# Mutating a nanobody against an HxlR family regulator

The target is an HxlR family transcriptional regulator from Prevotella.

Target sequence: MVTDPLFPTCPIRNVLARICRPDTLWIIQLLGASGSKGYNTLLRDVPESELSDSLQVLIQDEIITEKAGKYALSTTGKELFPLVTSLITWCNEHLN

Starting nanobody, numbered sequentially along its chain: QLQLVESGGGLVQAGGSMRLSCAASRNIEFERVGWHRQAPGKQRELVAKIRSSKLDYADSVKGRFTISRDNTKNTVYLQMNSLKVEDTAVYYCAAENIVRGRSYWGQGTQVTVSS

Backbone model:
């Protein structure tokens, strides 16, 4: 996990800052629920400038891997996925 | 991009039953999903919604309508029993992804309840 300059000494804040970038949680959700996806499939929902940046961060943090033009959750990403979906589920039920 | 396609609408006599289906183009397990309806000259209103484990129903349909989903088929259902003329409307499937802050709508299916 790359250390965020804003939260260099707080592991929880550093993780949250990295995964809460625009569309980053969506990419984690999509790859976890649907399996590997190519760049063009992801581009259907995410503007190219934002998609490229989010994928780069996720690769740098080893949350996703890229193989043969397709992106998938890494082992770390697969461990993170149920935590992300638990938060989404909680928000779905408790926030208006 | 998520596409939603409704089916199952049509003409039914008052007191009858009808089941609407909404097919999604991808997994929607983590979306809020539901049905809205719009009668002629009226605003679109919520009919039923699934928020993970919580179900919300409009007061006018409680006890008569049941929303459910089958995540293995990416499909949302609305079972409508004891139909009334007042239930006549175009019924729309909707999904909301709170991570993206986006809502998706189907094109609608007409339900007409005759007396």
């Amino acid at each position: 996990m790359v250390t965020d300059p804003l939260f260099p000494t707080c592991p929880i804040r550093n993780v949250l800052a990295r995964i809460c970038r625009p569309d980053t949680l969506w990419i984690i959700q999509l790859l976890g629920a649907s399996g590997s996806k190519g760049y063009n499939t992801l581009l259907r929902d995410v503007p190219e400038s934002e998609l490229s940046d989010s994928l780069q961060v996720l690769i740098q943090d080893e949350i996703i891997t890229e193989k043969a033009g397709k992106y998938a959750l890494s082992t770390t990403g697969k461990e993170l996925f149920p935590l992300v979906t638990s938060l989404i589920t909680w928000c779905n039920e408790h926030l208006n | 991009q998520l596409q939603l396609v409704e089916s199952g609408g049509g003409l039914v006599q008052a007191g009858g039953s009808m089941r609407l289906s909404c097919a999604a183009s991808r997994n929607i397990e983590f979306e809020r999903v539901g049905w809205h309806r719009q009668a002629p000259g009226k605003q679109r209103e919520l009919v039923a919604k699934i928020r993970s484990s919580k179900l919300d129903y409009a007061d006018s349909v409680k006890g008569r309508f049941t929303i459910s989903r089958d995540n293995t088929k990416n499909t949302v259902y609305l079972q409508m029993n004891s139909l009334k003329v007042e239930d006549t409307a175009v019924y729309y499937c909707a999904a909301e992804n709170i991570v993206r802050g986006r809502s998706y709508w189907g094109q609608g299916t007409q339900v007409t309840v005759s007396s």

All structures and binding changes described here are computed predictions, not measurements.

Step 1. Binder Arg32, in CDR1, hydrogen-bonds to the backbone of target Cys91, Asn92 and Leu95. What is the expected effect of R32Y? Prediction: diminished binding. The variant cannot be placed reliably on the target. A rigid tyrosine with one hydroxyl probably cannot replace a guanidinium group that reaches several carbonyls at once. The starting design remains the template, the best design so far, on which each new mutation is made.

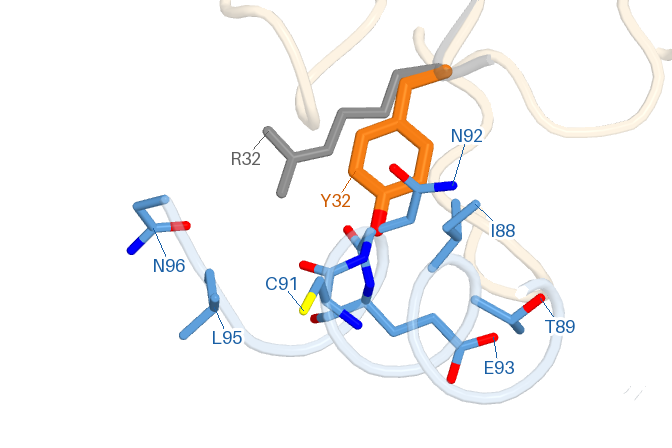
R32Y laid onto the starting pose near target Cys91, Asn92 and Leu95, with the old side chain gray, the new one orange and target residues blue. In every panel, a dashed line is a polar contact in that particular model; the text counts only contacts that most of the models share.

Step 2. Binder Arg100, in CDR3, forms a salt bridge with target Asp23, lies against Trp26 and hydrogen-bonds to the Asp45 backbone. Is binding preserved in R100M? Prediction: preserved and improved. Met100 rests against target Asp23 and Trp26 without those polar bonds. A flexible, nonpolar side chain may suit the tryptophan's surroundings, as it costs less to remove from water. R100M joins the template.

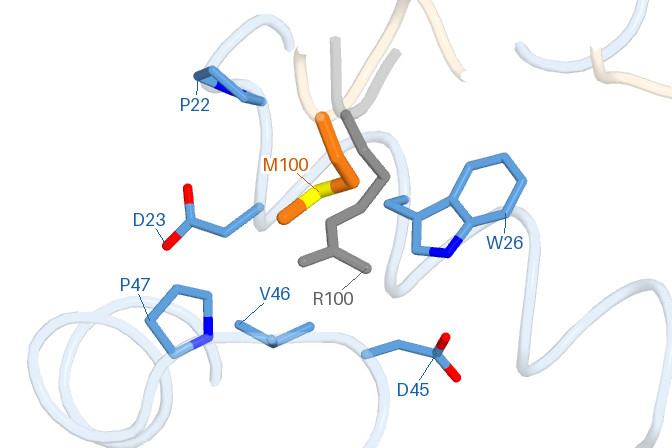
R100M beside target Asp23, Trp26 and Asp45.

Step 3. Binder Lys54, in CDR2, leans on target Glu93. Does K54R do anything to binding? Prediction: not really, it is about neutral. Arg54 hydrogen-bonds to the Glu93 backbone, but trading one long, positive side chain for another seems to add little. The template keeps Lys54.

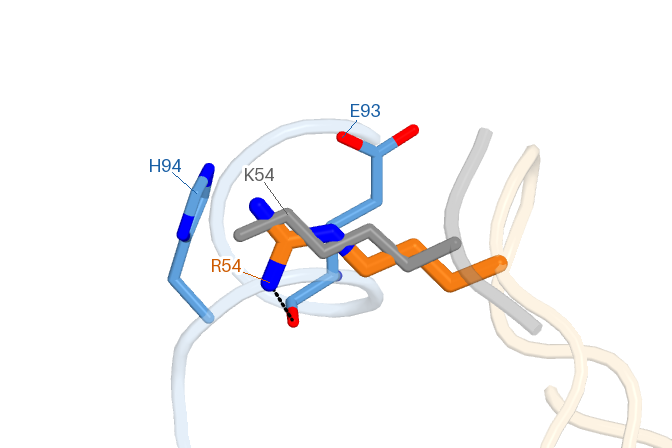
K54R near target Glu93 and His94.

Step 4. Binder Asn97, in CDR3, sits against target Trp26. Does N97F make the binder less sticky? Prediction: yes, much less sticky. No dependable complex emerges, so there are no new contacts to inspect. The phenyl ring may be too bulky for this spot, or the loop may need asparagine's polar amide. Asn97 stays.

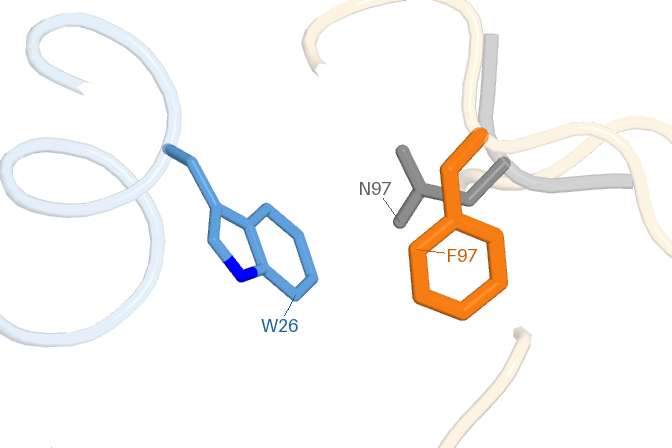
N97F beside target Trp26.

Step 5. Binder Val33 in CDR1 and Ser103 in CDR3 make no steady contact with the target. What should V33M/S103E do to binding? Prediction: greatly diminish it. The binding pose becomes uncertain. Added bulk or charge might disturb the loops indirectly, but the two effects cannot be separated, and neither mutation is kept.

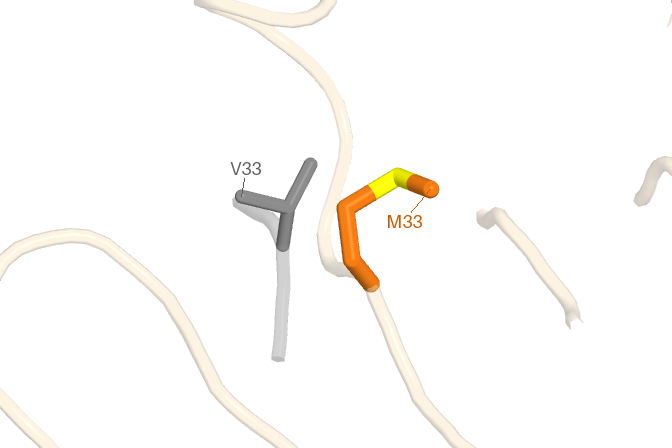
V33M, with no target residue close enough to be drawn.

Step 6. Binder Phe30, in CDR1, touches target Gln29 and Thr85, and its backbone hydrogen-bonds to Asn92. Binder Val99, in CDR3, meets target Pro22, Trp26 and Ile88. Does binding hold up in F30V/V99L? Prediction: it holds and improves. Val30 trades target Thr85 for Ile88, while Leu99 adds target Leu25. Elsewhere, binder Gln1, Arg26 and Asn27 gain contacts, and Arg32 loses its bond to target Cys91. The pair may fit the hydrophobic surface of the target's helices more closely, though neither mutation can be credited alone. Both enter the template.

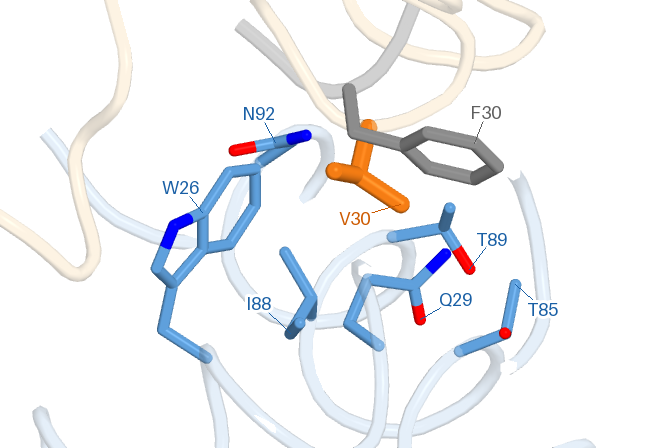
F30V near target Gln29, Thr85, Ile88 and Asn92.

Step 7. Binder Leu99 now nestles among target Pro22, Leu25, Trp26 and Ile88. Does L99Y change binding at all? Prediction: yes, it weakens it sharply. The variant has no convincing placement on the target. Tyrosine's long ring and polar hydroxyl probably fit poorly in this nonpolar patch. Leu99 stays.

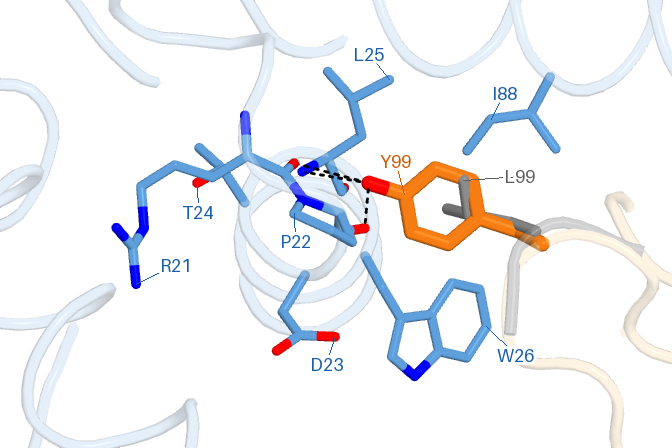
L99Y among target Pro22, Leu25, Trp26 and Ile88.

Step 8. In the template, binder Ser52 of CDR2 touches target Thr89. Is the S52N variant less sticky? Prediction: no, it is stickier. Asn52 keeps that contact and adds a hydrogen bond to target Glu93, plausibly because its amide reaches farther than serine's hydroxyl. S52N is carried forward.

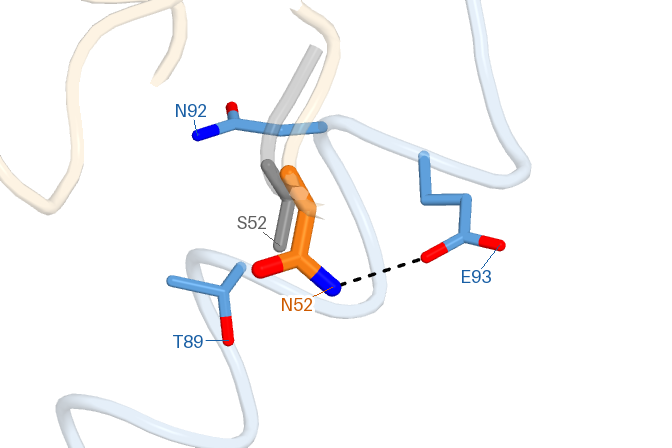
S52N beside target Thr89, Asn92 and Glu93.

Step 9. Binder Met100 now lies against target Pro22 and Trp26. What is the expected effect of restoring arginine with M100R? Prediction: greatly diminished binding. Arg100 regains its salt bridge to target Asp23 and its bond to the Asp45 backbone, but binder Arg102 loses its hold on target Arg44 and Asp45. The two binder arginines may compete for the same region, so a new salt bridge need not be a net gain. Met100 stays.

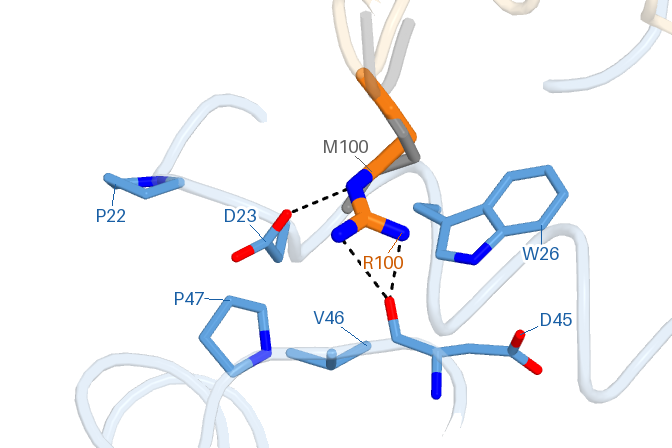
M100R near target Pro22, Asp23, Trp26 and Asp45.

Step 10. Binder Glu31, in CDR1, only grazes target Trp26 and Asn92. Binder Arg102, in CDR3, hydrogen-bonds to the backbone of target Arg44 and Asp45 and forms a salt bridge with Asp45. Is binding preserved in E31I/R102K? Prediction: no, it is reduced. Ile31 remains marginal and Lys102 hardly reaches Asp45, which now pairs with binder Arg26. Lysine probably cannot reproduce arginine's spread of hydrogen bonds, although either mutation could be responsible. Neither is kept.

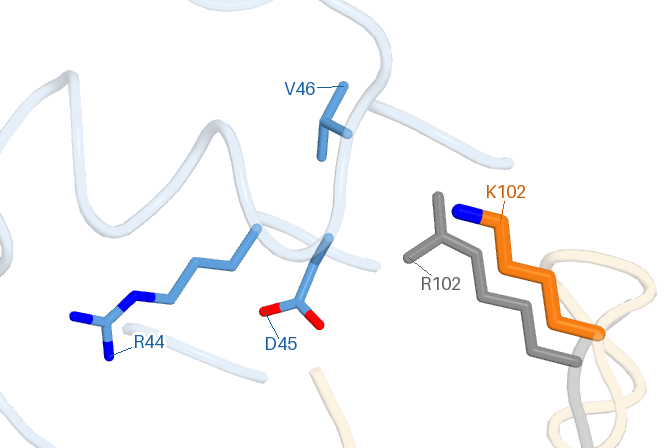
R102K beside target Arg44, Asp45 and Val46.

Step 11. Binder Arg51, in CDR2, hydrogen-bonds to the backbone of target Glu93. Does R51I matter for binding? Prediction: yes, it weakens it. Ile51 rests against target Asn92 and Glu93, but its side chain offers neither a hydrogen bond nor a positive charge, which this polar, acidic spot seems to prefer. The template keeps Arg51.

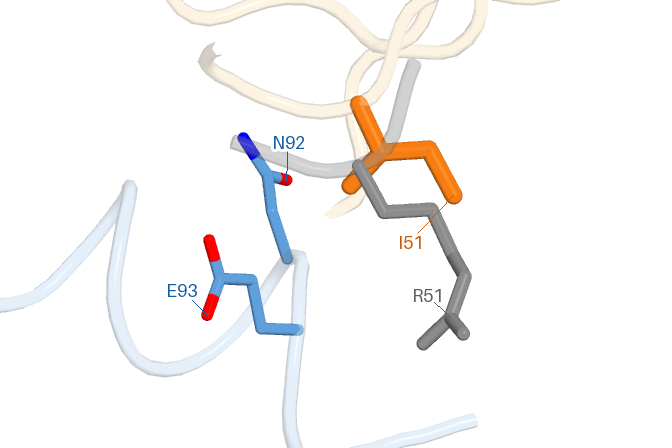
R51I next to target Asn92 and Glu93.

Step 12. Binder Leu99 contacts target Pro22, Leu25, Trp26 and Ile88. Does swapping in its isomer, with L99I, make the binder less sticky? Prediction: yes, less sticky. Ile99 touches the same residues, so the local contacts do not explain the drop. Branching nearer the backbone may shift CDR3, which would fit binder Arg102 losing its bond to target Arg44. Leu99 stays.

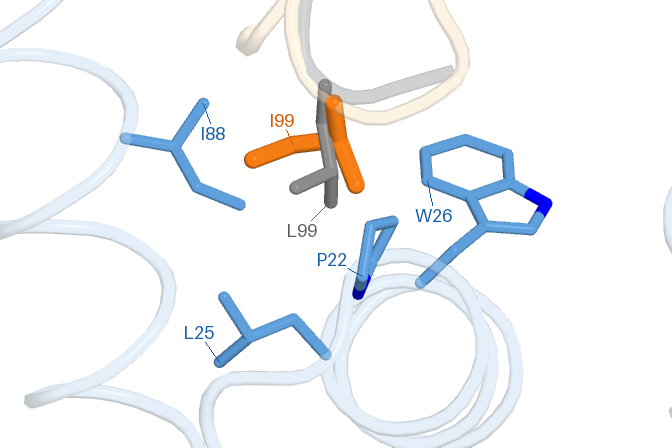
L99I among target Pro22, Leu25, Trp26 and Ile88.

Step 13. In the current template, binder Asn97 only brushes target Trp26. What should N97F do in this setting? Prediction: greatly diminish binding. As in step 4, no reliable pose is found, which suggests that the intervening mutations have not made room for a ring. The template is unchanged.

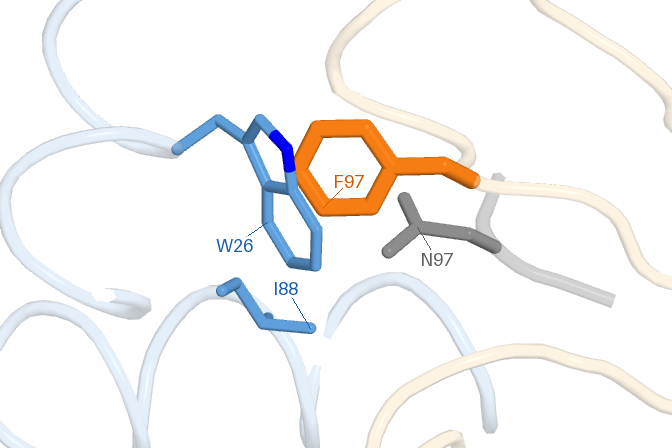
N97F near target Trp26 and Ile88.

Step 14. N97Y gives the same binder position, lightly touching target Trp26, a ring with a hydroxyl. Is binding preserved? Prediction: no, it is much reduced. The complex is again uncertain. A polar tip does not rescue the ring, so size or loop shape is the likelier problem. Asn97 stays.

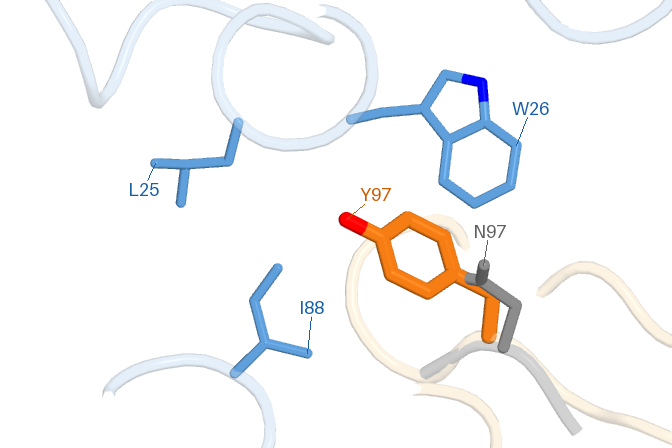
N97Y near target Leu25, Trp26 and Ile88.

Step 15. Binder Glu31 makes only glancing contact with target Trp26 and Asn92. Does E31M do anything to binding? Prediction: yes, it weakens it. Met31 engages them no better. Binder Arg26 moves from target Trp26 to Asp45, and binder Gln1 loses its bond to Asp45, but these shifts give no clear explanation. The mutation is dropped.

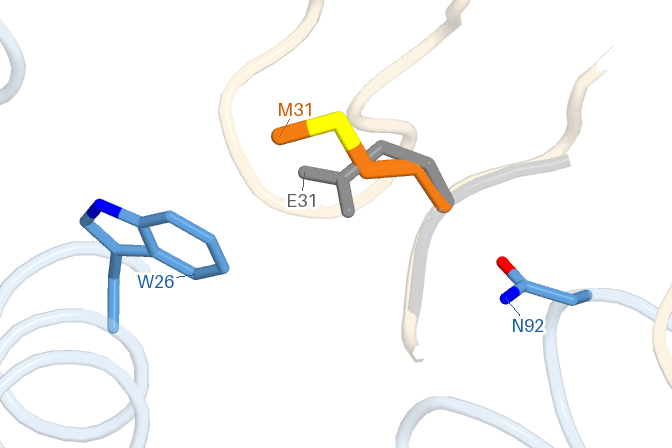
E31M near target Trp26 and Asn92.

Step 16. E31Y replaces the same binder glutamate, at the fringe of target Trp26 and Asn92, with an aromatic residue. Does the binder become less sticky? Prediction: no, it becomes stickier. Tyr31 settles against target Trp26. The shifts elsewhere largely match those seen with methionine, so the gain probably comes from the broad ring meeting a tryptophan that Met31 and Ile31 only skim. E31Y joins the template.

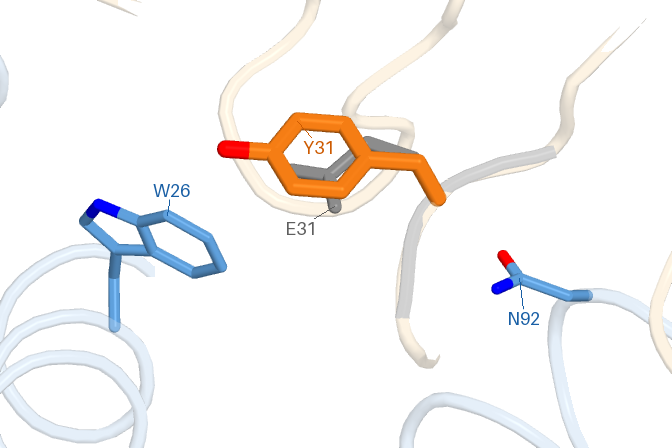
E31Y near target Trp26 and Asn92.

Step 17. Binder Arg32 lies along target Asn92 and hydrogen-bonds to the backbone of Asn92 and Leu95. What is the expected effect of R32H? Prediction: greatly diminished binding. His32 keeps Asn92 but loses Leu95, and binder Arg51 and Asn52 each lose an interaction with target Glu93. Histidine seems too short to span the end of this helix. Arg32 stays.

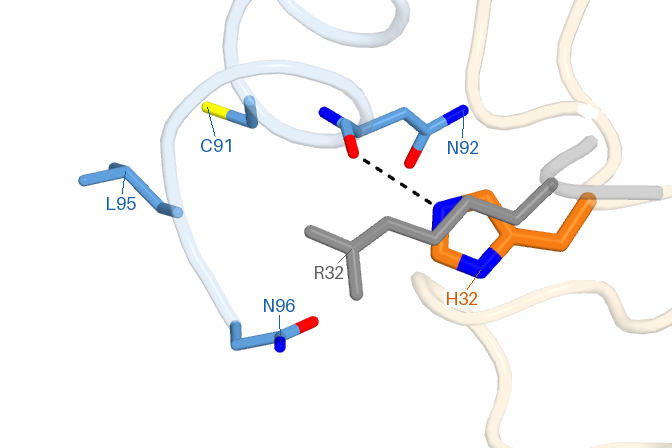
R32H beside target Cys91, Asn92 and Leu95.

Step 18. Binder Arg102 rests on target Asp45 and hydrogen-bonds to the backbone of Arg44 and Asp45. Does binding hold up in R102I? Prediction: no, it is reduced. Ile102 makes no lasting target contact, and CDR2 rearranges its bonds to target Glu93. A short, nonpolar side chain presumably has neither the reach nor the donors this site needs. The template keeps Arg102.

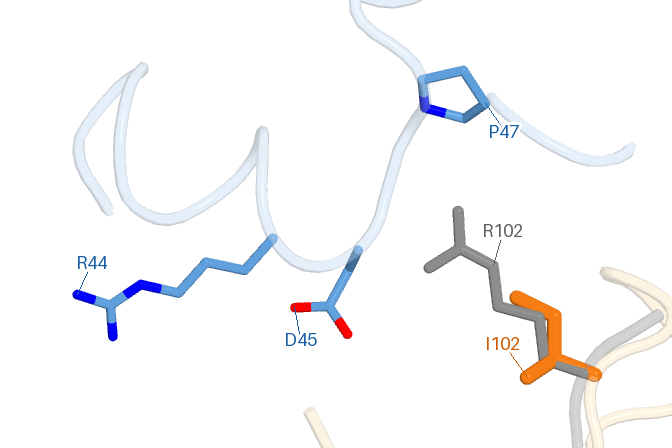
R102I near target Arg44, Asp45 and Pro47.

The best design overall carries F30V/E31Y/S52N/V99L/R100M. It is predicted to bind far better than the starting nanobody, and its interface is modelled with confidence.

Final sequence: QLQLVESGGGLVQAGGSMRLSCAASRNIEVYRVGWHRQAPGKQRELVAKIRNSKLDYADSVKGRFTISRDNTKNTVYLQMNSLKVEDTAVYYCAAENILMGRSYWGQGTQVTVSS

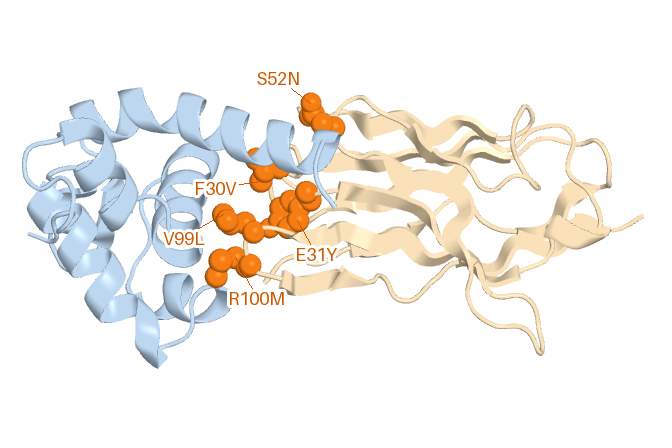
The final complex, with the target pale blue, the binder pale orange and the side chains that differ from the start as orange spheres.

The predictions favor a closely fitted nonpolar core around target Trp26 and its neighbors Pro22, Leu25 and Ile88. On the binder, that means an aromatic ring at 31, leucine over isoleucine or tyrosine at 99, and methionine over arginine at 100. A compact valine at 30 also fits, though it is tested only together with Leu99.

Around that core, the predictions favor hydrogen-bond donors with enough reach. Binder Arg32 holds the backbone of target Asn92 and Leu95, binder Arg102 holds that of target Arg44 and Asp45, and binder Arg51 and Asn52 help CDR2 engage target Glu93. Binder position 54 accepts either lysine or arginine. The changes to avoid, by these predictions, are shorter side chains in place of the arginines at 32, 51 and 102, bulky rings at 97, methionine at 31, and the V33M/S103E pair.